Shaping a minibinder for an Actinomadura anti-sigma factor antagonist

A lone phenylalanine, set in a loop near several acidic residues, marks the binding site on this anti-sigma factor antagonist from an unclassified Actinomadura. The site continues across helices that mix serines, aliphatic side chains and positive charges.

The target sequence is: MTAMSESAGTGPTLSTVVGAAGPWTTVELTGELDLATAPALLDEVAGLIAREAPPRIALEVSRVSFCDSSGINVFIRLWKRAAACGGELVLLRPPARLADLVSRAGLDEHLRVCEALPEVPGATPEPA

The starting binder, a miniprotein of 80 residues, is: MDIREFFERIATLIRDFFREFFGPSDIEFYVYERDDDYYFFFRVRRKGGPDFEFQFRLRPDMKTSEFFAVAEEIWENLAN

Backbone model:
Amino acid sequence: MTAMSESAGTGPTLSTVVGAAGPWTTVELTGELDLATAPALLDEVAGLIAREAPPRIALEVSRVSFCDSSGINVFIRLWKRAAACGGELVLLRPPARLADLVSRAGLDEHLRVCEALPEVPGATPEPA
Amino acid sequence: MDIREFFERIATLIRDFFREFFGPSDIEFYVYERDDDYYFFFRVRRKGGPDFEFQFRLRPDMKTSEFFAVAEEIWENLAN
């Protein structure tokens, strides 16, 4: 069930669904990303990054209904962590307002913003 | 917490933090209301590039230190 109004004293919510698509670990975000929800997202995805070598994380953001600068900060921090581990973090299918926020912040010069998961060239290990 | 008290605390912290880097005429900030929520907006006019701006949705249970820390981190990473 999608979120109703957040006025009932619980504040905004953000939910995640972790999955896989080829070499990508996908994290589908639903809801609102602000100062209240950002820390849990950071912790969860940082944990995913730490478990992969190299981490290839796709944040699927098409169902994000609100994002302020605290969300941009989470994307920066996660992108840096993935890159430090030799991997990559991409934003997949941002809604128009989020895409505009990302572009005005200059973040799209640092991480890829995609409409479909990028192909990873044939990196299948060869048998000895 | 009273939203006016929260805004006054944020405004004080921003003025004190950024006075070393920018004159008061280079910094713009305000709080606005939309759909019963409050938002903090901040912009710095930059001499050698586009203005740098960010915003936060305000909540009564948020700490002013969290806003400041996040704003500073974004500045360090993106505004250079």
């Amino acid at each position: 069930m999608t979120a109703m109004s957040e006025s009932a004293g619980t504040g905004p919510t953000l939910s995640t669904v972790v999955g896989a698509a080829g070499p990508w670990t996908t994290v589908e975000l639903t809801g609102e990303l602000d100062l209240a929800t950002a820390p849990a997202l950071l912790d969860e995805v940082a944990g995913l990054i730490a478990r992969e070598a190299p981490p290839r994380i796709a944040l699927e953001v098409s169902r994000v209904s609100f994002c302020d600068s605290s969300g941009i900060n989470v994307f920066i921090r996660l992108w840096k962590r993935a890159a430090a581990c030799g991997g990559e973090l991409v934003l997949l299918r941002p809604p128009a307002r989020l895409a505009d926020l990302v572009s005005r912040a200059g973040l799209d010069e640092h991480l890829r913003v995609c409409e479909a998961l990028p192909e990873v060239p044939g990196a299948t290990p060869e048998p000895a | 917490m009273d939203i006016r008290e929260f805004f006054e605390r944020i405004a004080t912290l921003i003025r004190d933090f950024f006075r070393e880097f920018f004159g008061p005429s280079d910094i713009e900030f305000y709080v606005y209301e939309r759909d019963d929520d409050y938002y903090f907006f901040f912009r710095v006019r930059r001499k050698g590039g586009p203005d740098f701006e960010f915003q936060f949705r305000l909540r009564p249970d948020m700490k002013t230190s969290e806003f400041f820390a996040v704003a500073e981190e974004i500045w360090e990473n993106l505004a250079n």

All structures and binding effects here are predicted by computation, and none is measured in a laboratory.

The binder meets the target mainly through its third strand and second helix. Each step makes three swaps in the parent sequence, meaning the best binder so far, and they carry forward only if the result improves on it.

Step 1. Suppose the binder has leucine in place of Met62, tyrosine in place of Glu73 and histidine in place of Ile74. Does it become a poorer binder?

Prediction: Yes, a far poorer one, with no reliable placement on the target. In the parent, loop residue Met62 touches target Leu35, while on the second helix Glu73 forms a salt bridge with target Arg77 and Ile74 rests on target Ser69 and Asn73. Losing the charge pair and putting a polar ring in a packed position may both hurt.

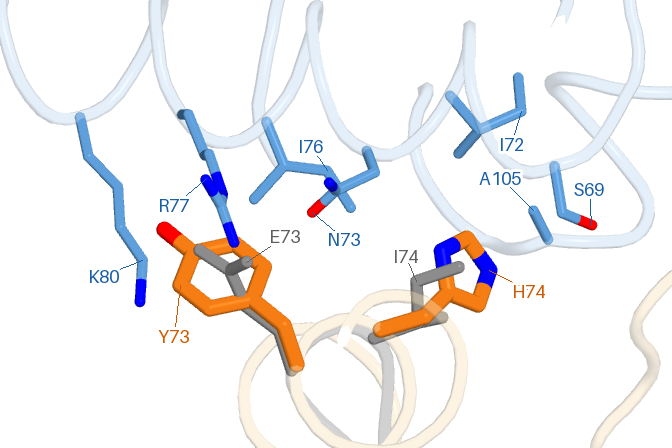
Tyrosine replaces binder Glu73 and histidine replaces Ile74 near target Ser69, Asn73 and Arg77, with old side chains gray, new ones orange and target residues blue. Throughout, dashed lines are the polar contacts of just the one model drawn; a bond that most other predictions lack is treated as absent in the text.

Step 2. What is the impact on binding strength of tyrosine in place of Asp37, arginine in place of Phe52 and isoleucine in place of Gln55?

Prediction: Binding strength increases, and this becomes the parent sequence. On the third strand, Phe52 has no lasting contact, whereas Arg52 lies against target Ala105 and Gly106, hydrogen-bonds to that alanine's backbone and pairs with target Glu109. Its neighbour Glu53 gains a backbone hydrogen bond to target Arg104. Ile55 preserves the backbone bonds to target Ser69, and Tyr37 finds no steady partner. Arginine is the likeliest contributor, though it is not tested alone.

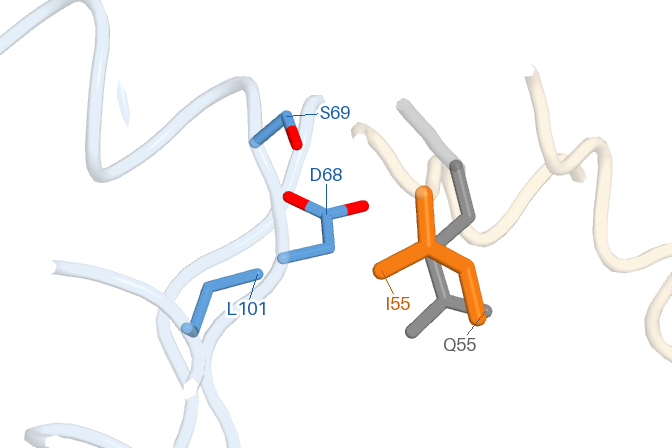
Isoleucine replaces binder Gln55 beside target Asp68, Ser69 and Leu101.

Step 3. What do valine in place of Tyr37, histidine in place of Arg52 and glutamine in place of Phe56 do to affinity?

Prediction: They reduce it sharply, leaving no trustworthy model of the complex. Histidine is shorter than arginine and mostly neutral, so it probably cannot pair with target Glu109. Glutamine also removes the third-strand ring that covers target Leu35, Ser69 and Ser70.

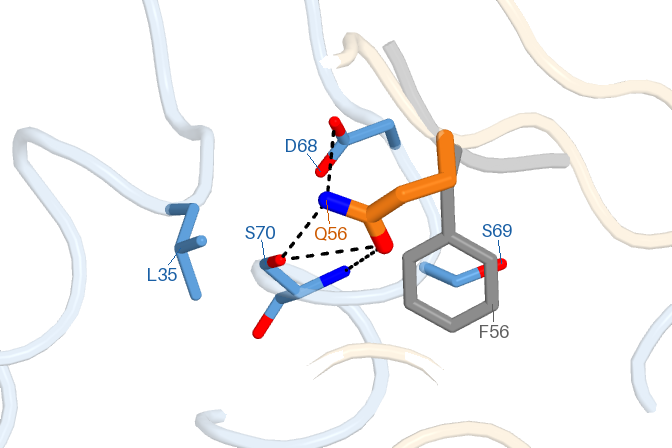
Glutamine replaces binder Phe56 near target Leu35, Asp68, Ser69 and Ser70.

Step 4. Would I regret ordering glutamate in place of Arg52, lysine in place of Arg57 and proline in place of Glu73?

Prediction: Probably; binding gets much worse, and the binder's position becomes uncertain. The parent's Arg57, on the third strand, forms salt bridges with target Glu32 and Asp34, which lysine may span less well. Glutamate could repel target Glu109, and proline gives up the pairing with target Arg77 while possibly distorting the binder's helix.

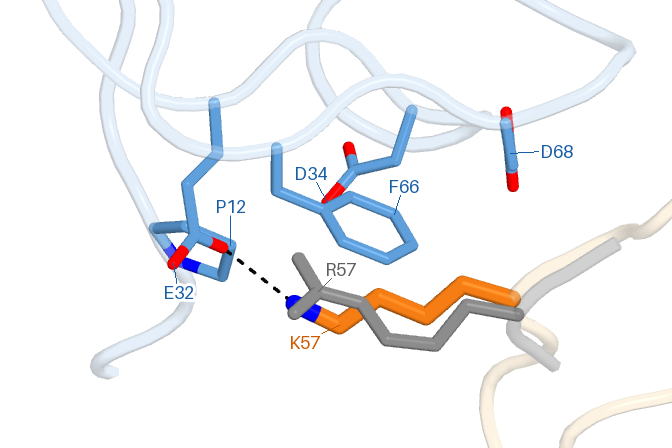
Lysine replaces binder Arg57 among target Glu32, Asp34, Phe66 and Asp68.

Step 5. Is it favourable or unfavourable to put isoleucine in place of Glu53, isoleucine in place of Met62 and aspartate in place of Glu73?

Prediction: Neither; it looks neutral, and the parent sequence stays. Ile53 loses a salt bridge to target Arg104 but keeps the backbone bond and packing there. Ile62 still meets target Leu35, and Asp73 still reaches target Asn73 and Arg77. The survival of most contacts probably explains the tolerance.

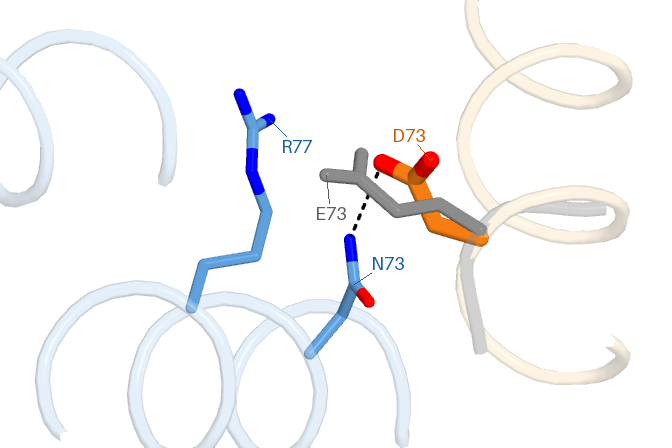
Aspartate replaces binder Glu73 opposite target Asn73 and Arg77.

Step 6. In the model, do glutamate in place of Gly23, aspartate in place of Glu73 and leucine in place of Ile74 tighten or loosen the complex?

Prediction: They tighten it, and all three join the parent sequence. Leu74 keeps the contacts with target Ser69 and Asn73 and adds target Ile72, suggesting that a chain branching farther from the backbone fits better here. Asp73 retains the salt bridge to target Arg77 but lets go of target Asn73. Glu23 sits in a loop with no steady target contact, although an indirect contribution remains possible.

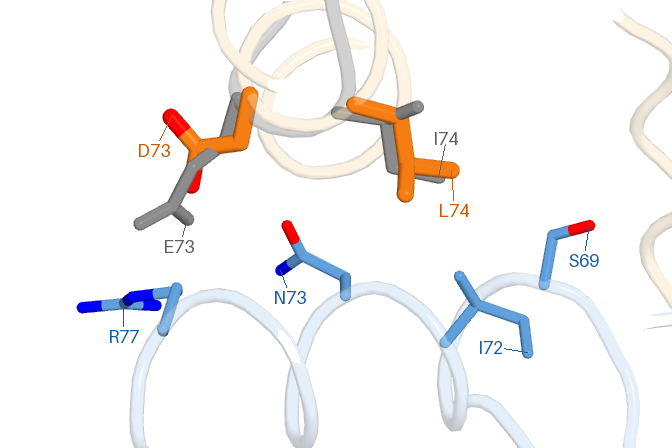
Leucine replaces binder Ile74 and aspartate replaces Glu73 beside target Ser69, Ile72, Asn73 and Arg77.

Step 7. Suppose the binder has leucine in place of Phe40, histidine in place of Arg59 and aspartate in place of Glu76. Does it bind more poorly?

Prediction: No, about as well as before, so the parent is retained. None of the three original residues holds a steady target contact in this parent, and afterwards only His59, in a loop, grazes target Asp34. These positions appear peripheral.

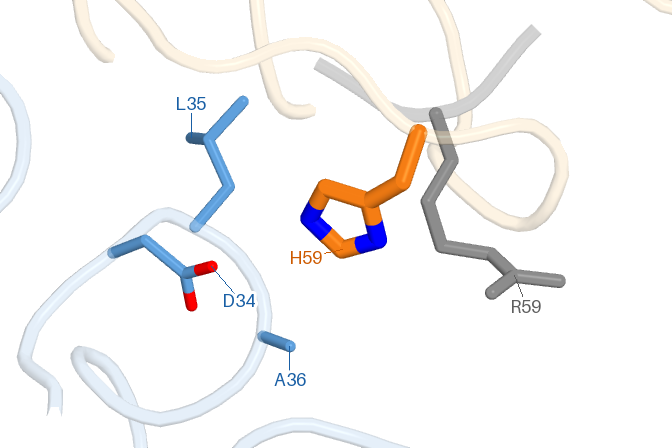
Histidine replaces binder Arg59 near target Asp34, Leu35 and Ala36.

Step 8. How does binding strength respond to methionine in place of Ile55, lysine in place of Asn77 and alanine in place of Leu78?

Prediction: It decreases greatly. At the end of the parent's second helix, Leu78 nestles among target Ile76, Ala105, Leu107 and His110, and Asn77 hydrogen-bonds to target Lys80. Neither replacement holds on, plausibly because alanine is too small and lysine faces a like charge. Met55 adds packing against target Phe66 and Asp68, but the binder shifts and its Arg52 loses both hydrogen bond and salt bridge.

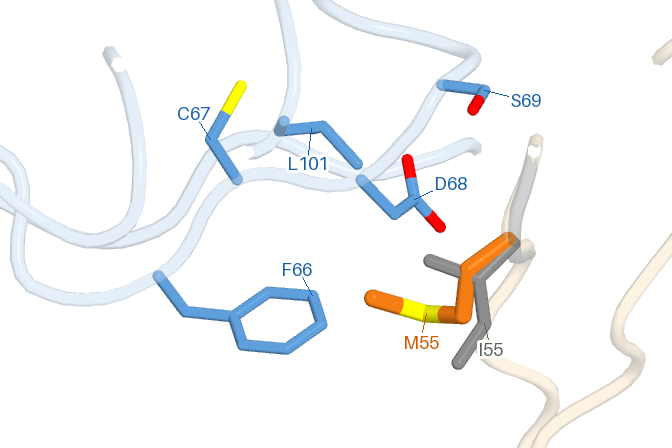
Methionine replaces binder Ile55 near target Phe66, Asp68, Ser69 and Leu101.

Step 9. What happens to affinity with glutamine in place of Glu53, phenylalanine in place of Arg57 and isoleucine in place of Leu78?

Prediction: It falls steeply, and no convincing complex emerges. Phenylalanine cannot replace arginine's salt bridges to target Glu32 and Asp34, and isoleucine may fit the patch around target Leu107 less well. Losing the charge of binder Glu53 seems a smaller matter, given step 5.

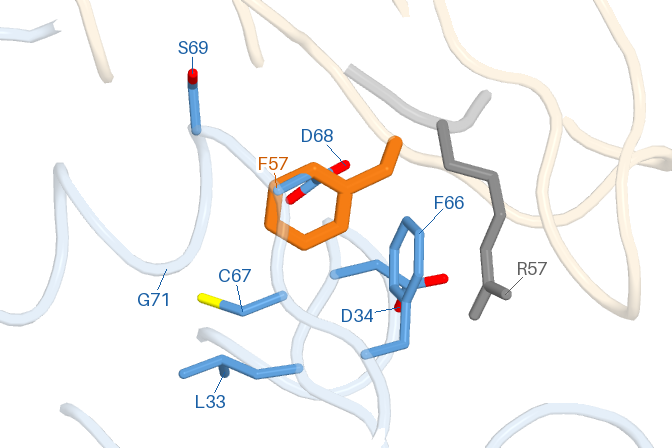
Phenylalanine replaces binder Arg57, laid onto the parent's pose near target Asp34, Phe66 and Asp68.

Step 10. Would I regret a binder with valine in place of Ile55, aspartate in place of Glu66 and serine in place of Phe67?

Prediction: Probably; binding gets worse. Val55 keeps the backbone bonds to target Ser69 and adds contact with target Asp68. On the second helix, Asp66 loses only a faint touch on target Leu35, which Ser67 still brushes. These contacts do not readily explain the decline.

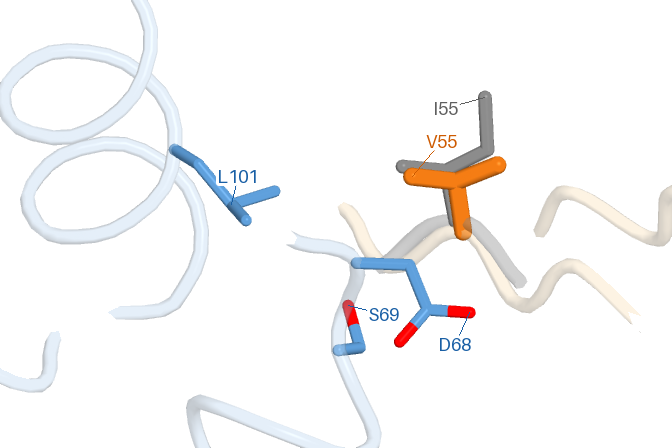
Valine replaces binder Ile55 beside target Asp68, Ser69 and Leu101.

Step 11. Are glycine in place of Glu53, tryptophan in place of Arg57 and isoleucine in place of Leu58 together favourable or unfavourable?

Prediction: Strongly unfavourable, with no dependable bound arrangement. Tryptophan brings bulk and no charge to the spot where arginine pairs with target Glu32 and Asp34. Glycine may also loosen the strand beside target Arg104, and isoleucine may alter the packing on target Leu35.

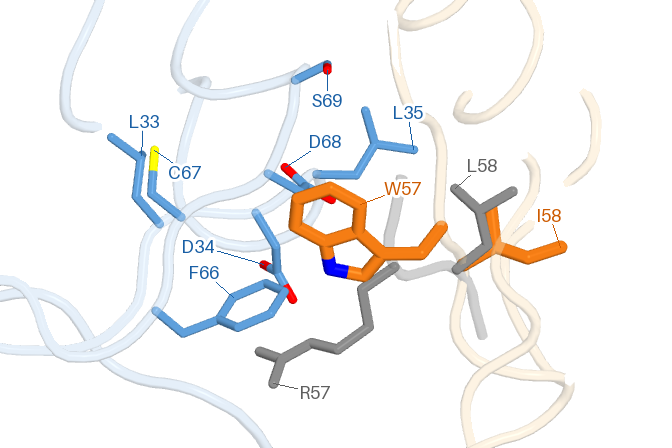
Tryptophan replaces binder Arg57 and isoleucine replaces Leu58, laid onto the parent's pose near target Asp34, Leu35 and Phe66.

Step 12. Does the modelled complex tighten or loosen with tryptophan in place of Asp51, tyrosine in place of Phe54 and glutamate in place of Asn77?

Prediction: It loosens. Glu77 trades a hydrogen bond to target Lys80 for a salt bridge, and loop residue Trp51 only skims target Arg104, as aspartate does. Tyr54 gains a hydrogen bond to the backbone of target Ala105 while binder Arg52 loses its own. The two may compete for that partner, but the contacts explain the result only partly.

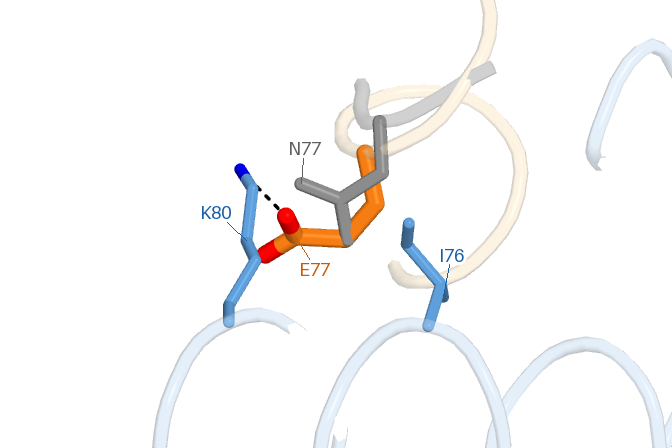
Glutamate replaces binder Asn77 beside target Ile76 and Lys80.

Step 13. What is the effect on binding strength of glutamate in place of Arg52, aspartate in place of Glu53 and tyrosine in place of Leu74?

Prediction: Binding strength drops a long way, and the binder cannot be placed with confidence. As in step 4, an acid replaces the partner of target Glu109, inviting repulsion. Tyrosine may be too large for leucine's space against target Ser69, Ile72 and Asn73, and aspartate has less reach toward target Arg104.

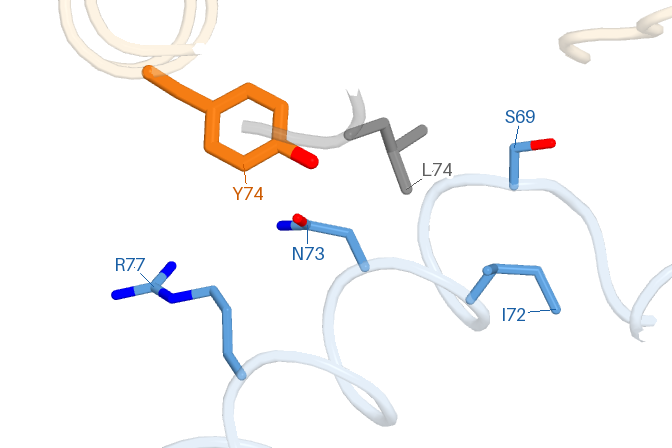
Tyrosine replaces binder Leu74, laid onto the parent's pose near target Ser69, Ile72 and Asn73.

Step 14. What do valine in place of Asp36, histidine in place of Arg52 and valine in place of Leu78 do to affinity?

Prediction: They reduce it. His52 keeps the hydrogen bond to target Ala105 but lacks the salt bridge to target Glu109. Val78 reaches only target Leu107, and binder Leu74 slips off target Ile72. Binder loop position 36 has no steady contact either way, so lost charge and reach at the other two positions are the likely causes.

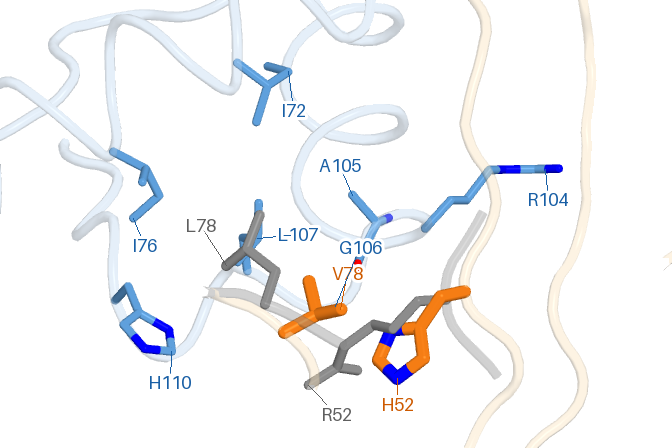
Histidine replaces binder Arg52 and valine replaces Leu78 near target Ile76, Ala105, Leu107 and His110.

Step 15. Would I regret ordering glutamine in place of Tyr39, tyrosine in place of Arg52 and histidine in place of Asn77?

Prediction: Probably; binding gets far worse. On the second strand, Gln39 loses the ring contact with target Phe66. Tyr52 still lies on target Ala105 and Gly106 but makes none of arginine's polar bonds, and His77 touches target Ile76 without bonding to target Lys80. The losses may well add up.

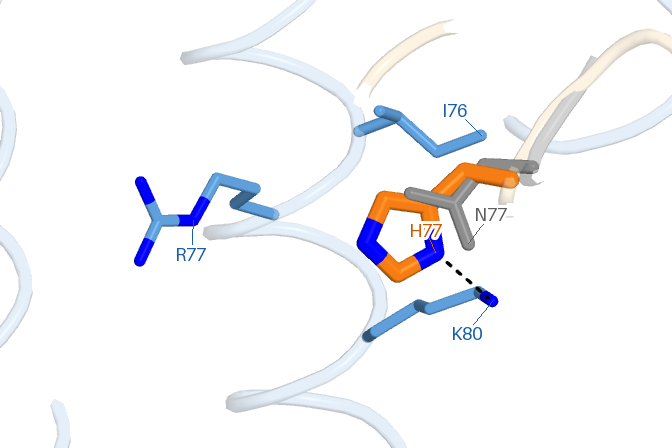
Histidine replaces binder Asn77 near target Ile76, Arg77 and Lys80.

Step 16. Is it favourable or unfavourable to have isoleucine in place of Glu53, glutamine in place of Glu66 and alanine in place of Val70?

Prediction: Very unfavourable. From the second helix, Val70 presses against target Leu35, Ser70 and Asn73, a surface that alanine hardly reaches. Binder Leu78 also loses target His110. Since Ile53 is tolerated in step 5 and Gln66 keeps the same faint contact, suspicion falls mainly on the gap left by alanine.

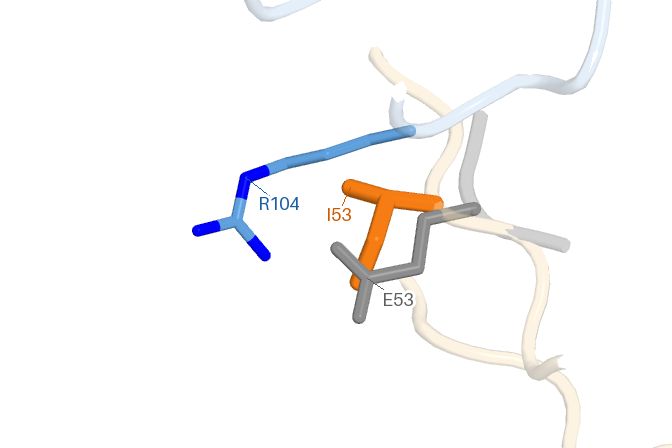
Isoleucine replaces binder Glu53 beside target Arg104.

Step 17. In the model, do valine in place of Tyr37, isoleucine in place of Tyr39 and glutamine in place of Phe56 tighten or loosen the complex?

Prediction: They loosen it. Val37 gives up only glancing contacts, and Ile39 still meets target Phe66. Gln56 exchanges ring packing for hydrogen bonds to target Asp68 and Ser70, while binder Val70 loses target Leu35 and Ser70. The new bonds may not repay the lost packing and the cost of stripping water from an amide.

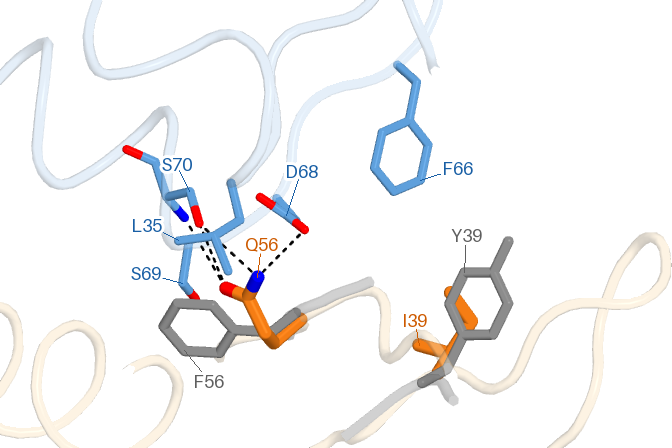
Glutamine replaces binder Phe56 and isoleucine replaces Tyr39 near target Leu35, Phe66, Asp68 and Ser70.

Step 18. Taking valine in place of Glu53, leucine in place of Ile55 and glutamate in place of Leu58, is the computed complex tighter or looser?

Prediction: Much looser. Val53 and Leu55 preserve the backbone bonds to target Arg104 and Ser69, although the salt bridge to that arginine goes. Leu58 rests against target Leu35, whereas Glu58 scarcely meets it. A charge beside this hydrophobic residue is a plausible cause, and binder Arg43 now also sits near the like charge of target Arg104.

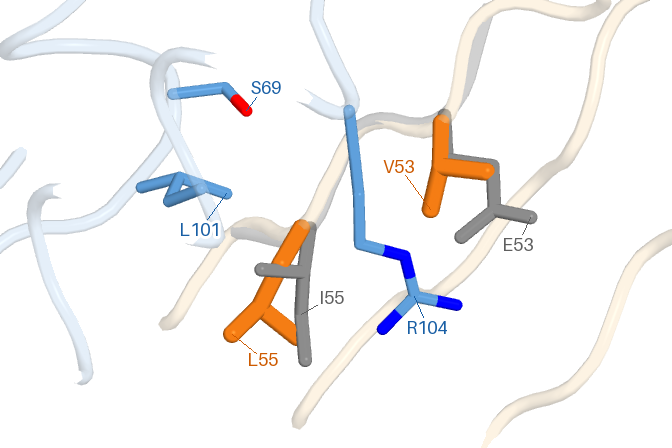
Leucine replaces binder Ile55 and valine replaces Glu53 near target Ser69, Leu101 and Arg104.

Step 19. Suppose the binder has lysine in place of Glu53, valine in place of Arg57 and threonine in place of Asp73. Is it a poorer binder?

Prediction: Yes, much poorer, with no well-defined docking. All three parent residues make salt bridges: Glu53 to target Arg104, Arg57 to target Glu32 and Asp34, and Asp73 to target Arg77. None of the replacements carries the matching charge, and lysine may add repulsion, which together could account for the loss.

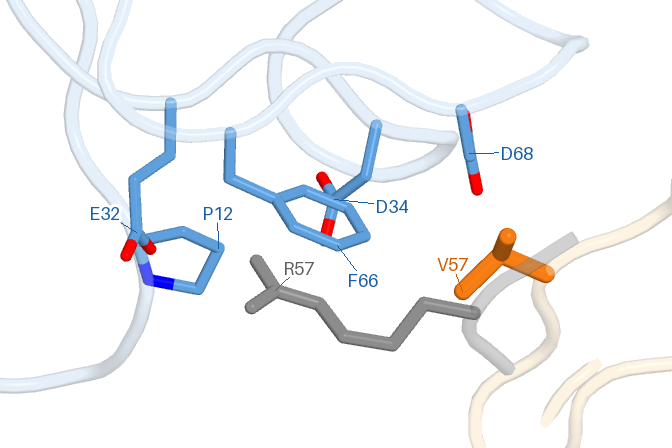
Valine replaces binder Arg57, laid onto the parent's pose near target Glu32, Asp34 and Phe66.

The best design is the one from step 6, which is predicted to bind far better than the start. It carries Tyr37, Arg52 and Ile55 from step 2, together with Glu23, Asp73 and Leu74.

Its sequence is: MDIREFFERIATLIRDFFREFFEPSDIEFYVYERDDYYYFFFRVRRKGGPDREFIFRLRPDMKTSEFFAVAEDLWENLAN

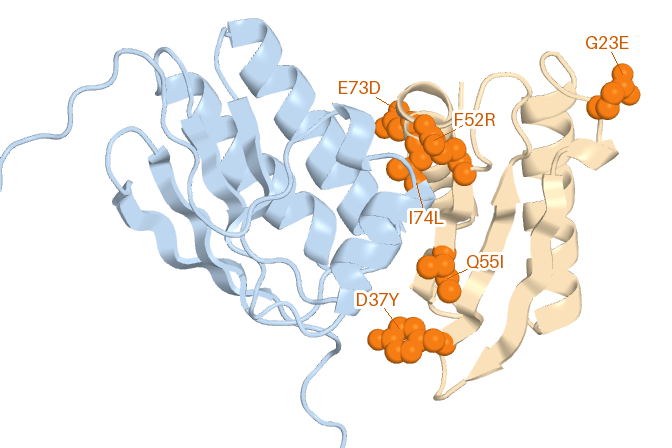
The whole final complex shows the target in pale blue and the binder in pale orange, with side chains that differ from the start as orange spheres.

The predictions favour a binder whose third strand hydrogen-bonds through its backbone to target Ser69 and Arg104 and has an arginine near each end: Arg52 for target Glu109 and the backbone of target Ala105, and Arg57 for target Glu32 and Asp34. Every variant replacing either arginine fares worse, though always alongside other swaps. Around them, the favoured binder packs with the rings of Tyr39, Phe54 and Phe56, and sets hydrophobic side chains at positions 58 and 62 against target Leu35.

On the binder's second helix, the predictions favour valine at 70, leucines at 74 and 78, an acid at 73 facing target Arg77, and asparagine at 77 facing target Lys80. They argue against shrinking binder Val70 or Leu78, putting a ring at 74, making 56 or 58 polar, or removing the positive charge at 52 or 57.